# Side-chain swaps in a minibinder against an archaeal SCP2 domain-containing protein

The target was an SCP2 domain-containing protein from an archaeon.

Target sequence: MVHELQDLNKWTEYIERLTKEFHDLPEVPPILASIEPTLFQYNLTDHPELNFWHAFNKNGIRGGMGENTEDKDFIKLIHKADFEVVRKVFSGEQNPVEATMAGIYVVEGDMAKLMACTPLLPLQVKAHEKVI

Starting binder sequence: SRVERLMRRVLEKAMEDDQEEAKKAAKELAAELYPVMTPDDRKESEEGLDILENADPKQKNIFRLQAVAFVLLMRKVYERALAAQ

Here is the predicted structure of the unmutated complex.
Amino acid sequence: MVHELQDLNKWTEYIERLTKEFHDLPEVPPILASIEPTLFQYNLTDHPELNFWHAFNKNGIRGGMGENTEDKDFIKLIHKADFEVVRKVFSGEQNPVEATMAGIYVVEGDMAKLMACTPLLPLQVKAHEKVI
Amino acid sequence: SRVERLMRRVLEKAMEDDQEEAKKAAKELAAELYPVMTPDDRKESEEGLDILENADPKQKNIFRLQAVAFVLLMRKVYERALAAQ
């Protein structure tokens, strides 16, 4: 059984709408002011054609499909998991602590910088709720 | 080993929402690994401990995520040190 968002067109539309809602959350600007520019690259291990990214800096949240090779001065944190795991983390159906401890969600990069970005993660779920 | 026990203790205490014991274990873990840290590891460790120390105690889910990320940092240091033996 394949989830309906497991389709490039639908996933692209979802990520675009999610990114806009995420950017517009009033809780976001104070958090972005407190972190260094950071890039979350999402590499979906079973469906790399659905890879996407979010870039965070003081001016807001940008997003896109594929690989971000343009923001070379951003701190890069690579998130690796199967599509369904990432989808469920974004929807709030999957607890990211549990996914990480089980080894089905992996982050590569500077862990202190990941820690600094953790306040954004519940807001990501809040953005999802505004899209659906 | 003591490192492995401390890593487990940080996670267990964070999941129990015993943030003070989790922070204490995190400091002990960083101290245990300090001799094998590179200068970059030490900077990263100090930033991580500061984040845990300044966490909003009411934001329990954020603290749990931060604790997991901190343990992953320490595991990286530990595994690299074991490979160098």

Every structure and outcome described here was computed, and none was measured in an experiment.

## Round 1: L52F/R64K

The binder's L52, in helix 3, packed against target M115, while R64, in helix 4, only grazed target V97. The L52F/R64K mutant looked like a step backward in predicted binding. Both new residues kept the old contacts, which left the loss unexplained.

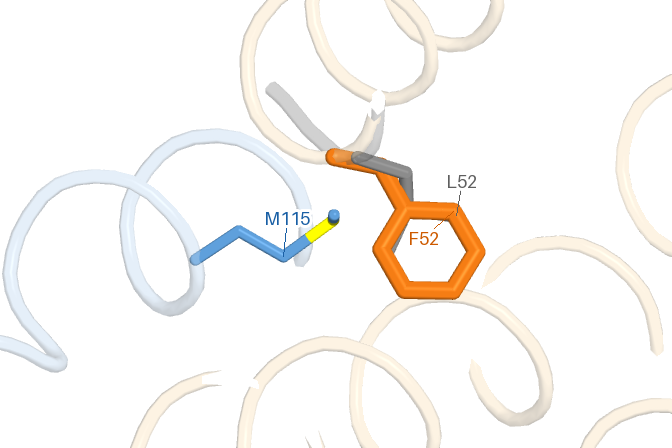
L52F beside target M115, with the old side chain gray, the new one orange and target residues blue. Dashes in these pictures mark polar contacts in a single prediction; the discussion ignores those that don't recur across predictions.

## Round 2: L11I/K24E

L11, in binder helix 1, brushed target M101, and K24, in helix 2, had no lasting contact. When evaluated, L11I/K24E was predicted to bind about as strongly as the running best. I11 packed against M101 and E24 stayed clear of the target, suggesting that both positions were peripheral.

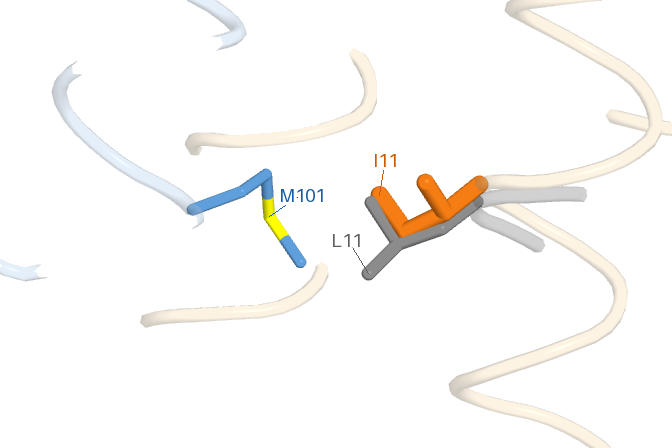
L11I beside target M101.

## Round 3: L65T/L72M

In binder helix 4, L65 lay against target P96, V97 and T118, and L72 against target M111. L65T/L72M gave a far worse predicted binder. No reliable pose emerged. The shorter, more polar threonine may have left a hydrophobic patch uncovered, although L72M could also have contributed.

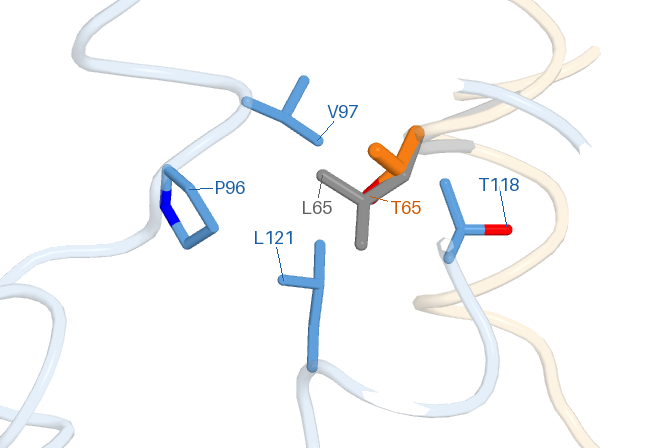
L65T with target P96, V97, T118 and L121.

## Round 4: Q66M

The binder's Q66, in helix 4, packed against target M115 and T118, hydrogen-bonding to the former's backbone and to the latter. Relative to the running best, Q66M seemed to strongly disfavor complex formation in the prediction. M66 retained only the packing on T118, probably because methionine cannot replace the amide's hydrogen bonds.

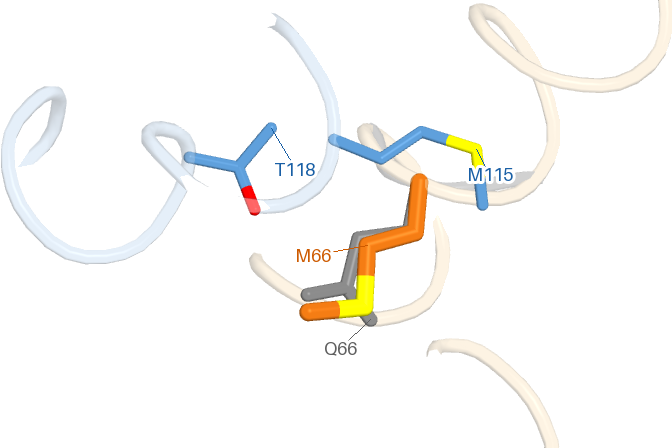
Q66M with target M115 and T118.

## Round 5: L11I

The swap at binder L11, which lightly touched target M101, was next made alone. With L11I, the binder was expected to hold the target about as strongly as before. I11 also just grazed M101, so the side chain's branching apparently mattered little.

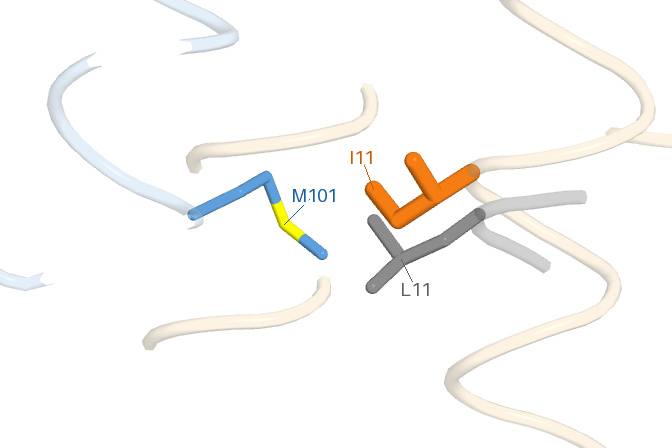
L11I next to target M101.

## Round 6: I62F

I62, in binder helix 4, rested on the target's helical prolines P119 and P122. The I62F mutant looked like a large step backward in predicted binding. The complex had no dependable pose, perhaps because a rigid aromatic ring could not fit against the prolines.

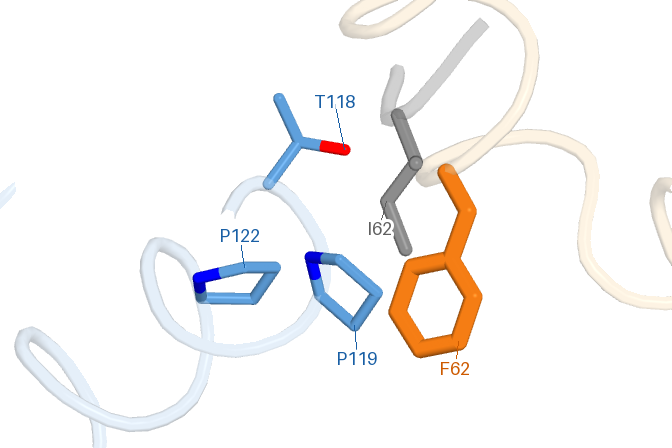
I62F with target T118, P119 and P122.

## Round 7: L73M

L73, further along binder helix 4, packed against target M111. On evaluation, L73M was predicted to bind far more strongly and became the running best. M73 kept M111 and also reached target A112. Its longer, flexible chain plausibly followed this nonpolar surface more closely.

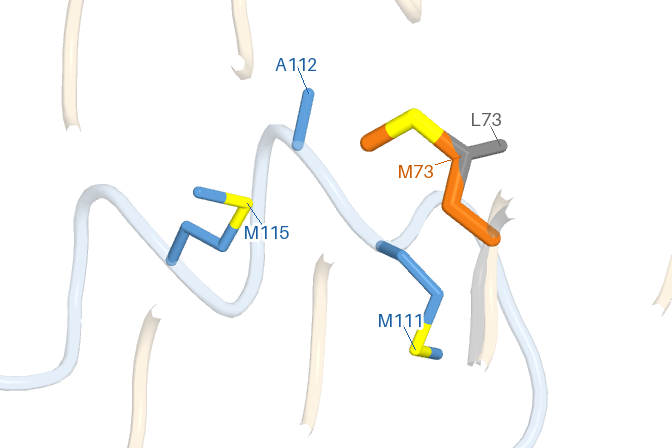
L73M with target M111, A112 and M115.

## Round 8: Q66M

Q66M was repeated with M73 in place, where the binder's glutamine still packed and hydrogen-bonded at target M115 and T118. The result was a far worse predicted binder. Methionine again kept only the T118 packing, reinforcing the case for a polar side chain here.

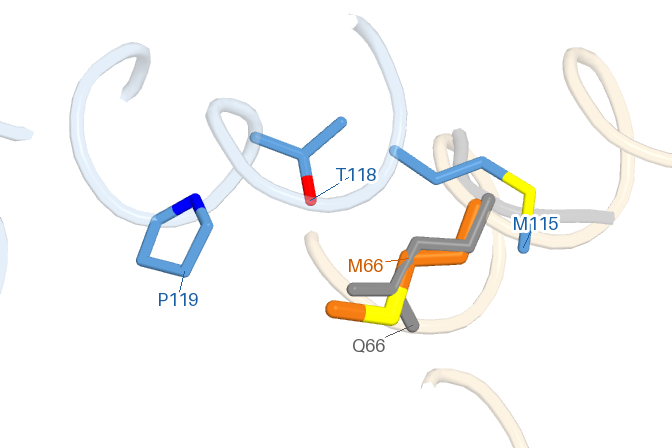
Q66M with target M115, T118 and P119.

## Round 9: E44T/I51W

In binder helix 3, E44 hydrogen-bonded to the backbone of target M111 and packed against target D110 despite their like charges. I51 lay on target M115 and A116. Relative to the running best, E44T/I51W seemed to sharply disfavor the modelled complex. T44 merely brushed target A112, W51 kept isoleucine's partners, and binder V68 gained target V97. The lost hydrogen bond or tryptophan's bulk may have outweighed any relief of charge repulsion.

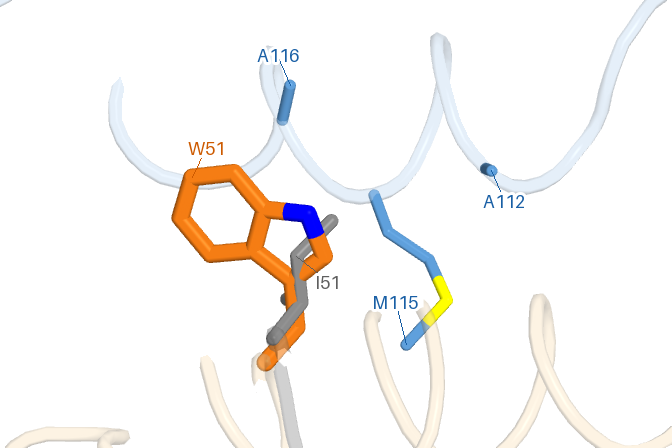
I51W with target A112, M115 and A116.

## Round 10: N61E/K76R

At opposite ends of binder helix 4, N61 skimmed target V97 and K76 skimmed target G109. Edited by N61E/K76R, the binder was expected to bind more strongly, and both swaps were carried forward. E61 hydrogen-bonded to N95 in a target loop, while R76 bonded to the backbone of target V107 and G109 and packed against M111. Arginine's guanidinium group is well suited to bridging backbone carbonyls, though neither swap was tested alone.

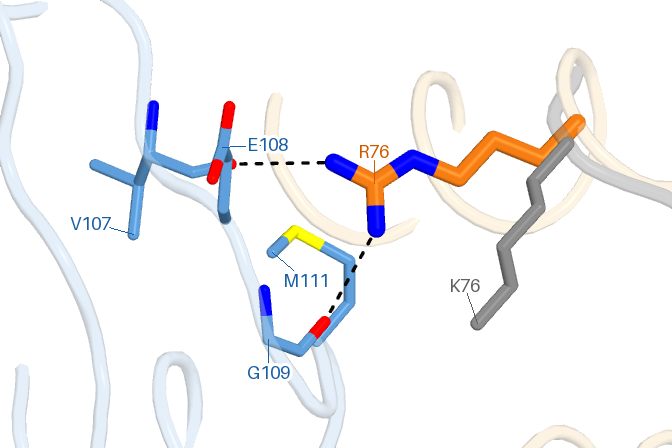
K76R with target V107, E108, G109 and M111.

## Round 11: E61D

E61D shortened the binder side chain that hydrogen-bonded to target N95. The mutant looked like a wash in predicted binding. D61 made no persistent contact, suggesting that the N95 bond was dispensable and that R76 had supplied more of the preceding gain.

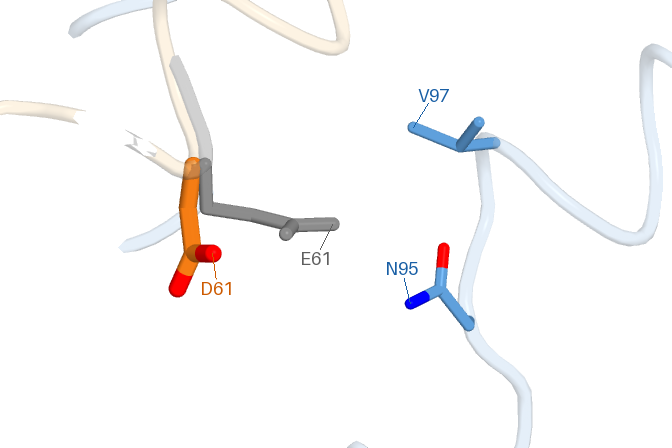
E61D with target N95 and V97.

## Round 12: I62M/A69L

The binder's I62 sat on target P119 and P122, and A69, midway along helix 4, on target M115. Once evaluated, I62M/A69L was predicted to bind more strongly and became the running best. M62 packed against target T118 and P119, and L69 against L114 and M115. Binder Q66 lost its contacts with M115, including the backbone hydrogen bond. Leucine may have filled space left by alanine, and methionine may have flexed where phenylalanine could not, but their contributions were not separated.

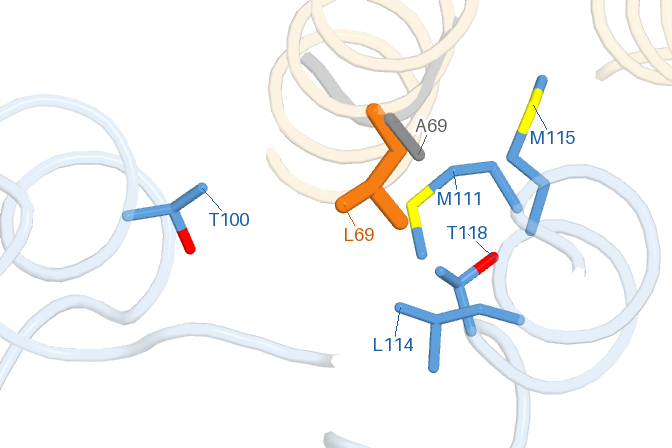
A69L with target T100, M111, L114, M115 and T118.

## Round 13: G48L/L69E

G48, in binder helix 3, lay in slight contact with target A112 and M115, while L69 packed against target L114 and M115. G48L/L69E made a far worse predicted binder. No trustworthy pose was found. Burying a carboxylate against hydrophobic residues was a likely penalty, and leucine at 48 may have added crowding.

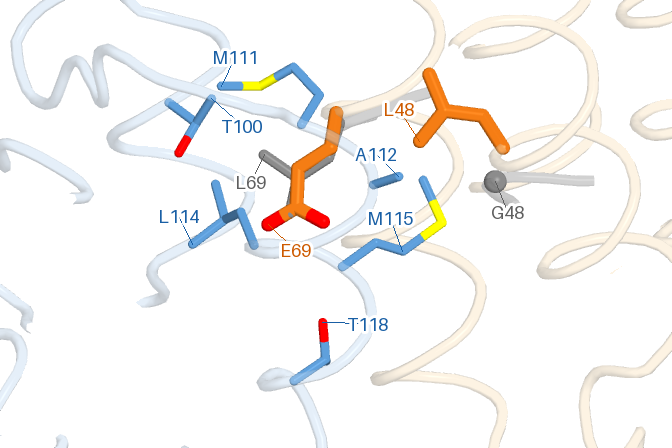
L69E and G48L with target T100, M111, A112, L114, M115 and T118.

## Round 14: L72T/M73L

The binder's L72 now only grazed target T100, and M73 covered target M111 and A112. Relative to the running best, L72T/M73L seemed to leave predicted complex formation about unchanged. T72 packed against M111, L73 gave up A112, and binder R76 lost its bond to target G109. This was surprising after round 7. T72 may have compensated, or the intervening swaps may have made M73 less important.

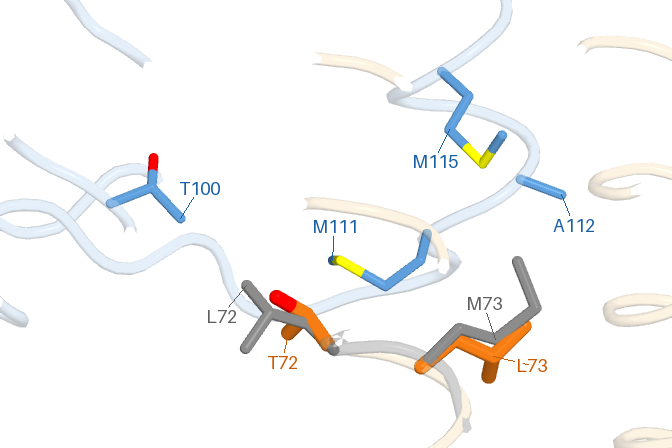
M73L and L72T with target T100, M111, A112 and M115.

## Round 15: L52I/F70M

Binder L52 and F70, from helices 3 and 4, both pressed on target M115. With L52I/F70M, the binder was expected to bind about as strongly as the running best. Both replacements kept that contact, suggesting some latitude among nonpolar side chains around M115.

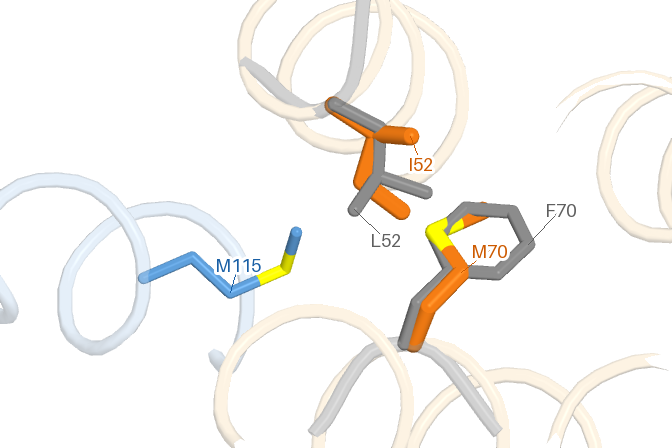
F70M and L52I beside target M115.

## Round 16: L52F/L65W

Binder L52 touched target M115, and L65 occupied the patch formed by target P96, V97 and T118. The L52F/L65W mutant looked like a step backward in predicted binding. F52 kept M115, W65 added target L121, and binder Q66 regained its backbone bond to M115. These contacts did not explain the decline, though L52F had also featured in the loss in round 1.

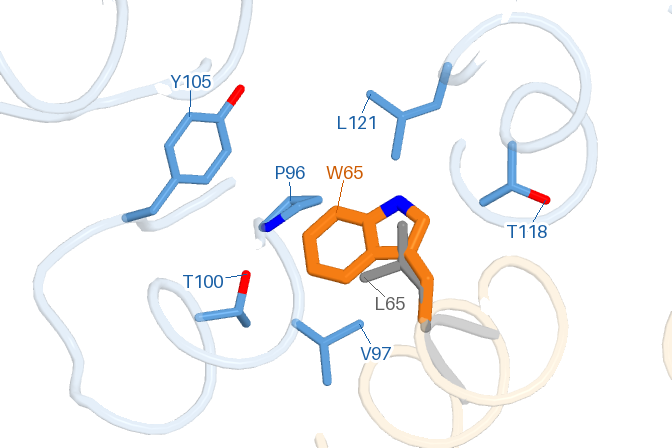
L65W with target P96, V97, T100, Y105, T118 and L121.

## Round 17: G48M/L65F

Binder G48 made glancing contact with target A112 and M115, and L65 again lay on target P96, V97 and T118. On evaluation, G48M/L65F was predicted to bind more weakly than the running best. M48 packed against target M111, A112 and M115, and F65 added L121. Binder E47 gained A112 and Q66 regained M115, but L52 and F70 lost M115, and M73 lost A112. The added bulk may have displaced packing that already fitted well.

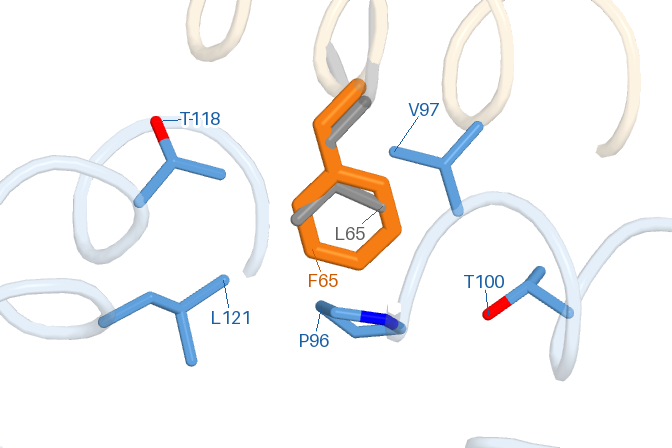
L65F with target P96, V97, T100, T118 and L121.

## Round 18: L65K/F70L

These swaps replaced binder L65, against target P96, V97 and T118, and F70, against target M115. L65K/F70L yielded a far worse predicted binder. Its pose could not be placed with confidence. Lysine's charge on a largely nonpolar patch was the likelier cause, although F70L was not tested alone.

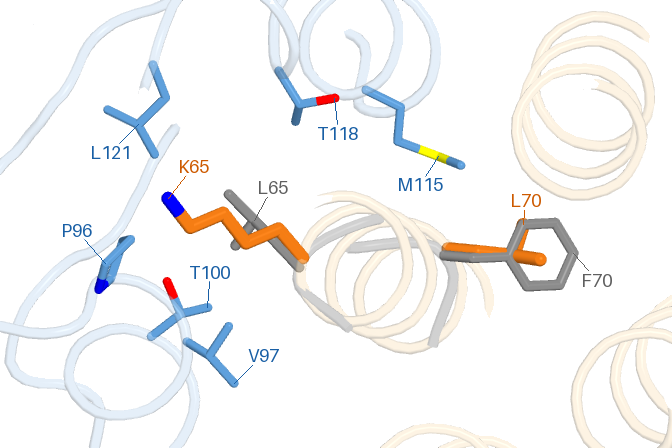
L65K and F70L laid onto the earlier design's pose, with target P96, V97, T100, M115, T118 and L121.

## What the target wants from a binder

The best design came from round 12 and carried N61E/I62M/A69L/L73M/K76R. It had a confidently modelled interface and was predicted to bind far better than the starting design.

Final binder sequence: SRVERLMRRVLEKAMEDDQEEAKKAAKELAAELYPVMTPDDRKESEEGLDILENADPKQKEMFRLQAVLFVLMMRRVYERALAAQ

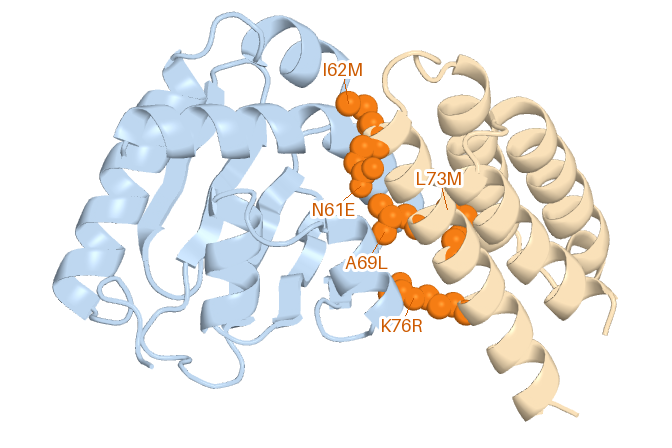
The whole final complex, with the target pale blue, the binder pale orange and side chains that differ from the start as orange spheres.

The predictions favored aliphatic side chains along binder helix 4: leucine at 65 against target P96, V97 and T118, leucine at 69 against L114 and M115, and methionine at 62 against T118 and P119. Methionine at 73, against target M111 and A112, gave a large gain, although leucine later sufficed alongside T72. Binder positions 51, 52 and 70 supplied nonpolar cover for target M115.

Among the binder's polar residues, the predictions favored Q66 bonding to target T118 and, less directly, R76 and E44 bonding to the target backbone at V107, G109 and M111. Binder E47 kept a salt bridge to target K113 but was never varied, and positions 11, 24 and 61 appeared tolerant.

The clearest swaps to avoid were Q66M and I62F. On evidence from paired swaps only, the predictions also disfavored polar or charged residues at 65, a charge at 69, aromatic rings at 51, 52 or 65, and large replacements for G48.